A tryptophan lay amid the methionine, leucine and isoleucine side chains of a helical, arginine-rich site on a periplasmic heavy metal sensor from Chlorobiales. All structures and binding effects here were computed, not measured.

Target: MKRIIFFSWLCLIAALPVQAQERTREGLDWTIQQLSARLKLTPEQEKKIEAIIYDTQEALKKDRESAEGNRWALMRAWRERIQEMDAKIESELQDEQKALYEELKKERRERMMQRIRERRGE

Starting binder: SREDILDLKPEIFELLLEKADSDGDIFDLAIFLFDLFDFFEENSDDDNEEDQESILEAFEKILEDD

The binder had three helices, the second resting against that tryptophan, target W78. Each trial made substitutions in the baseline, the best binder so far.

Trial 1 computed K19E, A58E and D66Y against the baseline; the outcome was flat for binding. Position 19, in helix 1, had no steady contact either way. Helix 3's A58 had packed against target I116 and R119, and terminal D66 had paired with target R115. Neither replacement kept those contacts, and the pose shifted.

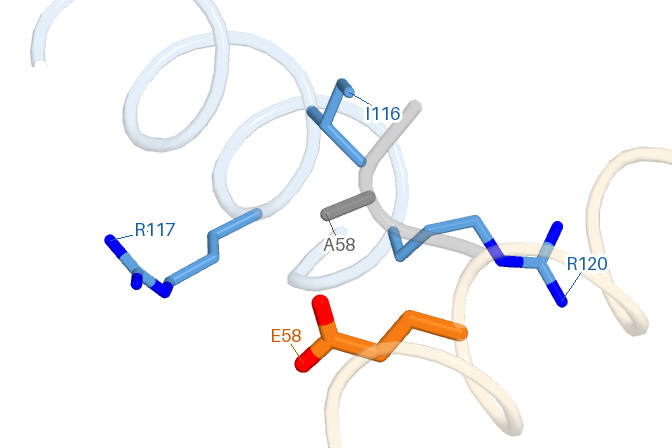
A58E near target I116, R117 and R120, with the old side chain gray, the new one orange and target residues blue. Dashes in these pictures mark polar contacts in a single prediction; a bond that most other predictions lack is treated as absent in the text.

For this binder, E3D, F27H and L29F (trial 2) were predicted to hinder binding severely. No reliable pose emerged. E3 and L29 had made little or no contact, whereas helix 2's F27 had sat among target I53, Q57, L60 and M85. Polar histidine may have suited that largely greasy pocket poorly.

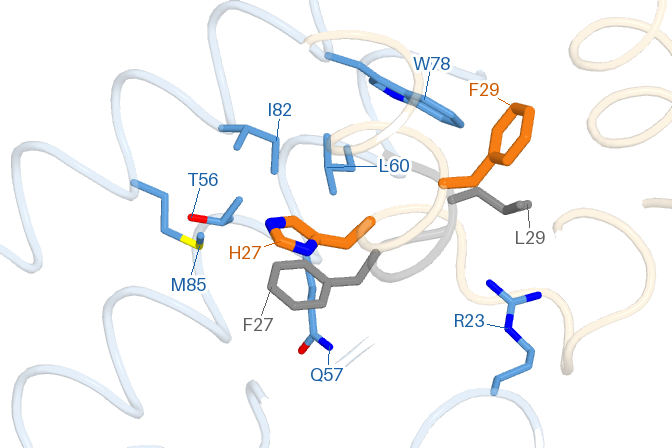
F27H and L29F on the earlier pose, with target Q57, L60, W78 and M85.

In silico, F13I, L29E and F37Y (trial 3) lowered affinity. Helix 1's F13 had packed against target R71, and helix 2's F37 against target M75 and R79. With the new pose uncertain, losing one ring, hydroxylating another and adding a charge could not be told apart.

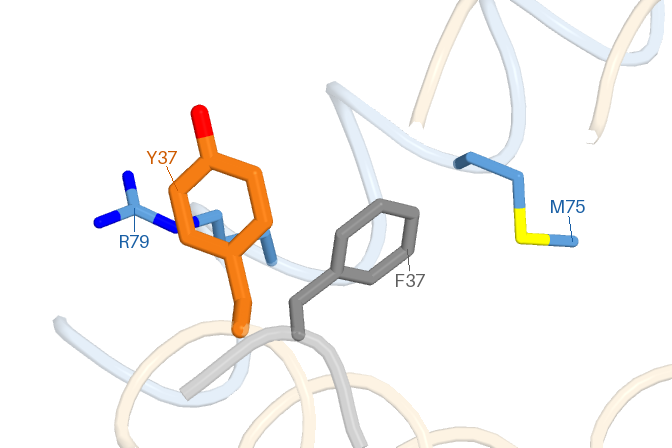
F37Y beside target M75 and R79.

Computed against the baseline, D66Q (trial 4) was negative for binding and left the pose unresolved. It removed the terminal side-chain charge that paired with target R115, but trial 1 had lost that salt bridge at no net cost, so the contact alone did not explain this.

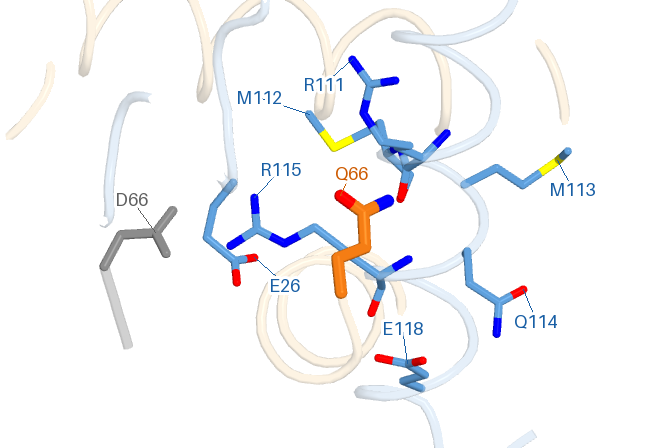
D66Q on the earlier pose, near target R111, M112 and R115.

A20G, F27S and F39H (trial 5) were predicted to hinder binding, and gave no dependable pose. Helix 1's A20 had hydrogen-bonded through its backbone to target R64, and helix 2's F39 had touched target M113. Glycine can loosen a helix, and both phenylalanines turned polar; any of these could have contributed.

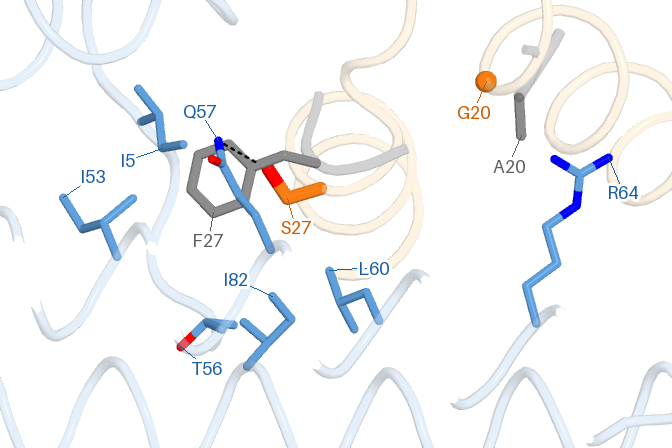
F27S and A20G with target I53, L60, R64 and I82.

In silico, P10S, F34L and A58M (trial 6) left affinity about the same. Helix 1's position 10 lost a faint touch on target R71, and M58 made no steady contact. In a shifted pose, helix 2's L34 kept target I82 and exchanged Q83 for R79, suggesting that a smaller hydrophobe could serve.

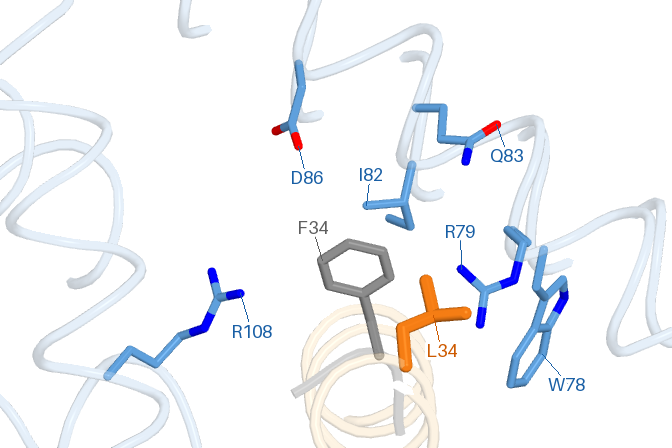
F34L among target W78, R79, I82 and Q83.

Trial 7 computed L17Q, D23W and S54Y against the baseline; the outcome was negative, with no trustworthy pose. In helix 1, L17's backbone had bonded to target R64 and D23 had paired with target K61. Helix 3's S54 had hydrogen-bonded to target R120. The large rings may have disrupted these polar pairings.

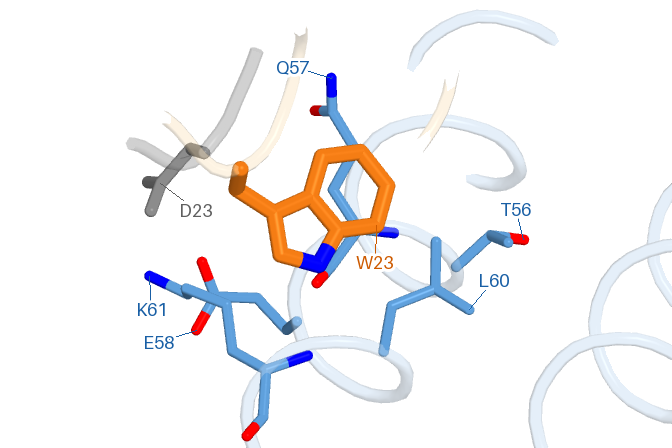
D23W on the earlier pose, beside target Q57, L60 and K61.

For this binder, D38F (trial 8) was modelled as binding-neutral. Helix 2's salt bridge to target R109 became ring packing against the same arginine. The pose shifted and helix 3 gained packing on target I116 and R119, perhaps offsetting the lost charge pair.

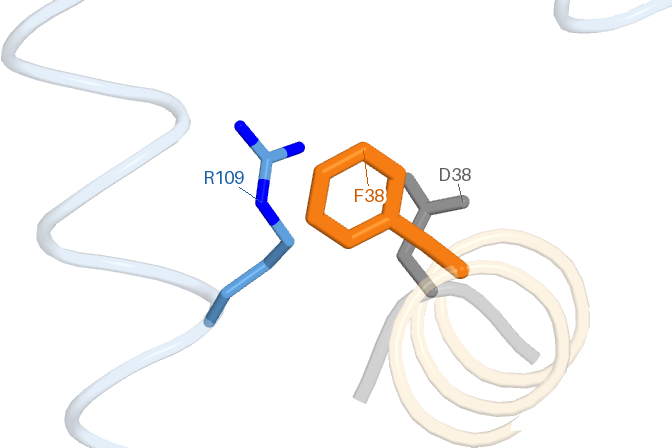
D38F beside target R109.

In silico, L6Q (trial 9) did not alter affinity. Neither side chain at this helix 1 position touched the target steadily, which probably explained the tolerance.

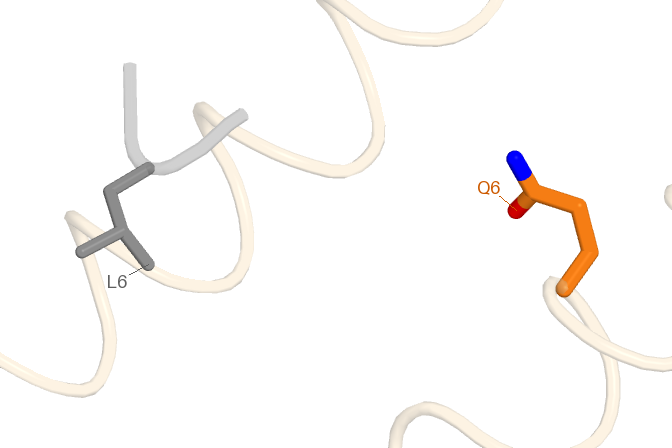
L6Q, with the old binder laid onto the new pose and no target residue close enough to draw.

Computed against the baseline, K19D, A30W and F32E (trial 10) were strongly negative for binding, and the pose was uncertain. K19 had made no steady contact. In helix 2, F32 had packed on target M112, and A30 had fitted against target L60, W78 and I82, where tryptophan may have been too bulky.

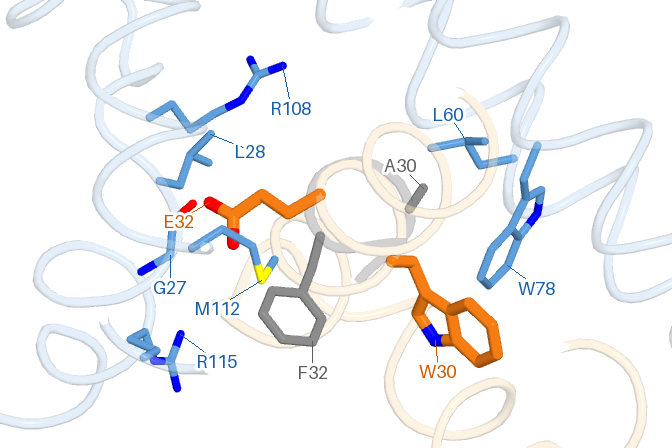
F32E and A30W on the earlier pose, with target L60, W78 and M112.

G24F (trial 11) was predicted to hinder binding, leaving no reliable pose. This loop glycine had no steady target contact. It may instead have allowed a turn between helices 1 and 2 that phenylalanine could not easily adopt.

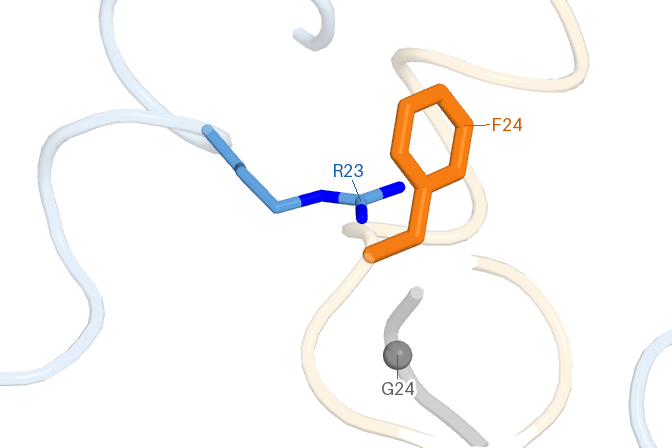
G24F on the earlier pose, near target R23.

In silico, D28E, A30L and F32E (trial 12) raised affinity greatly and became the baseline. All lay in helix 2. Position 28 gave up its salt bridge to target R23 and only grazed target W30. L30 packed on target L60 and W78, and E32 still lay against target M112. As the pose shifted, binder F27 reached target I82 and binder D21 paired with target R64. F32E had also appeared in trial 10, so leucine plausibly fitted where tryptophan had not, although no substitution was isolated.

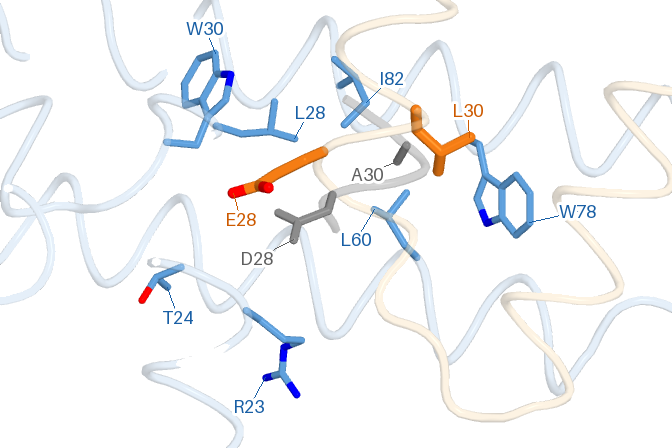
A30L and D28E with target R23, W30, L60 and W78.

Trial 13 computed D4A, D21E and K61Q against the new baseline; the outcome was strongly negative. In helix 1, position 4 still only brushed target W72, and E21 kept the salt bridge to target R64. Helix 3's position 61 lost its backbone hydrogen bond to target R119. Packing on target W78, L60 and I116 also slipped, at binder I26, L30 and L36 respectively, which may have mattered more.

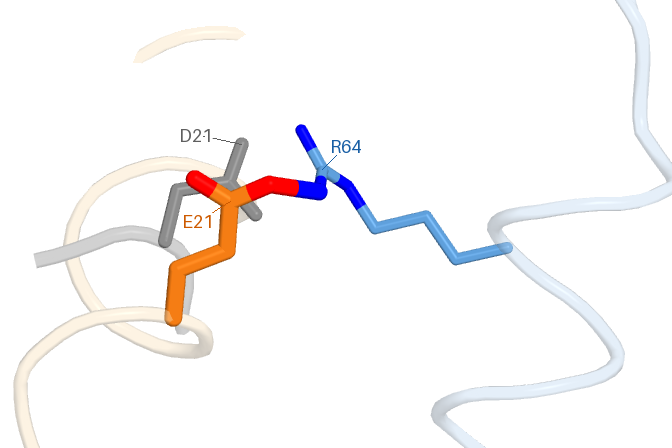
D21E beside target R64, with the old binder laid onto the new pose.

For this binder, D25Y (trial 14) was predicted to hinder binding. The loop aspartate had grazed target Q57; tyrosine packed on target L28, while binder K61 lost its backbone bond to target R119. That distant loss, or removing an acid near a basic surface, may have outweighed the new packing.

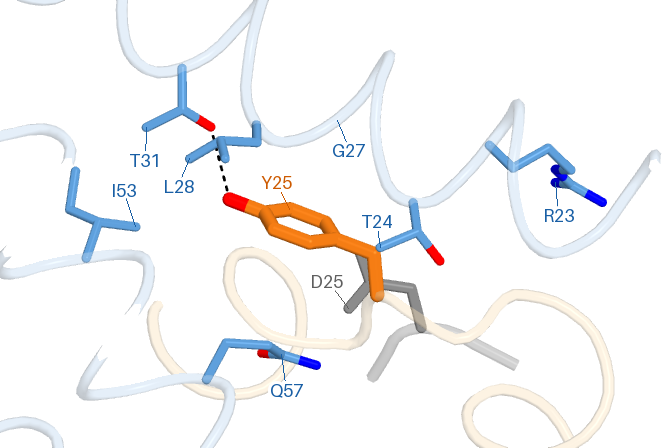
D25Y among target G27, L28, T31 and Q57.

In silico, P10L (trial 15) raised affinity and was carried forward. Proline had made no steady contact, whereas leucine packed on target R71 and W72. Along helix 1, F13 moved from target R71 to W78 and L17 reached target L74, though binder L30 lost target L60. Serine had made no steady contact here in trial 6, so the gain probably reflected hydrophobic bulk beyond simply removing proline.

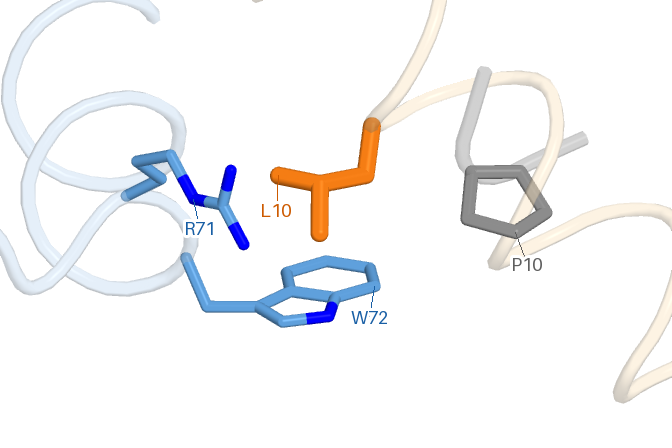
P10L beside target R71 and W72.

Computed against that baseline, E28I, D38N and A58R (trial 16) were strongly negative for binding. I28 gained packing on target G27 and W30, but N38 reduced a salt bridge with target R79 to hydrogen bonds with R79 and Q83. R58 lost alanine's packing on target I116, R119 and R120, and the shifted pose put binder K9 near target R79. Charge repulsion was a plausible cause, since glutamate and methionine at 58 had lost packing in trials that came out flat.

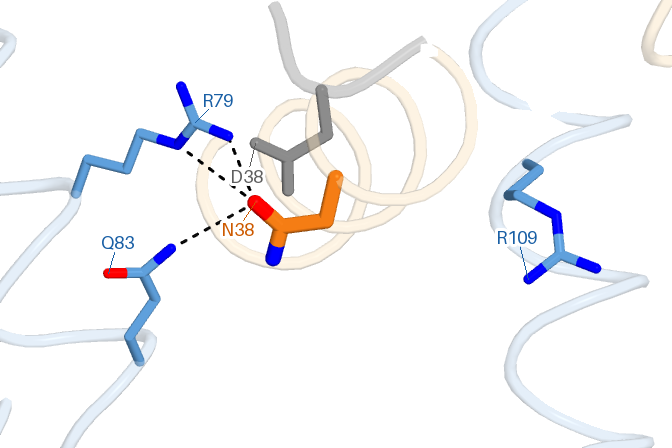
D38N with target R79, Q83 and R109.

The best design came from trial 15 and carried P10L, D28E, A30L and F32E. It had a confidently modelled interface and was predicted to bind far better than the start.

Final binder: SREDILDLKLEIFELLLEKADSDGDIFELLIELFDLFDFFEENSDDDNEEDQESILEAFEKILEDD

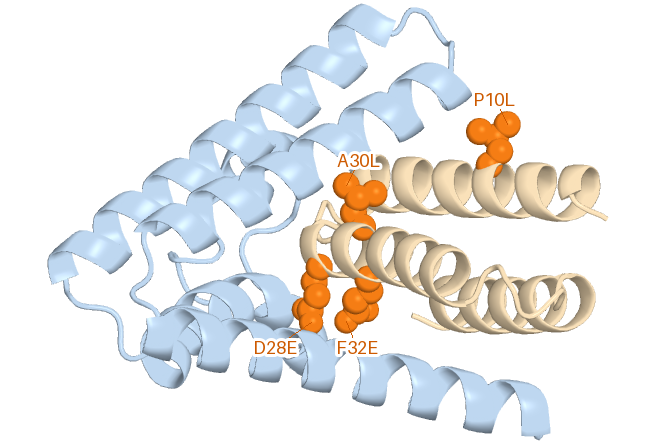
The final complex, with the target pale blue, the binder pale orange and side chains that differ from the start as orange spheres.

The predictions favored a hydrophobic center with an acidic rim. Binder F27 filled the pocket around target I53, L60 and M85, while F13, L17, L30 and F34 surrounded target W78, and leucine at 10 covered target R71 and W72. Binder L36, I55, A58 and I62 packed on target I116. Acids at binder 14, 21, 35, 38, 41, 42, 51, 65 and 66 met the target's arginines, though not every pair seemed essential. The predictions disfavored phenylalanine at loop position 24, tyrosine at 25 and glutamine at 66. Less certainly, because they came with other substitutions, they argued against polar residues at 27, tryptophan at 30 and added positive charge facing the arginines.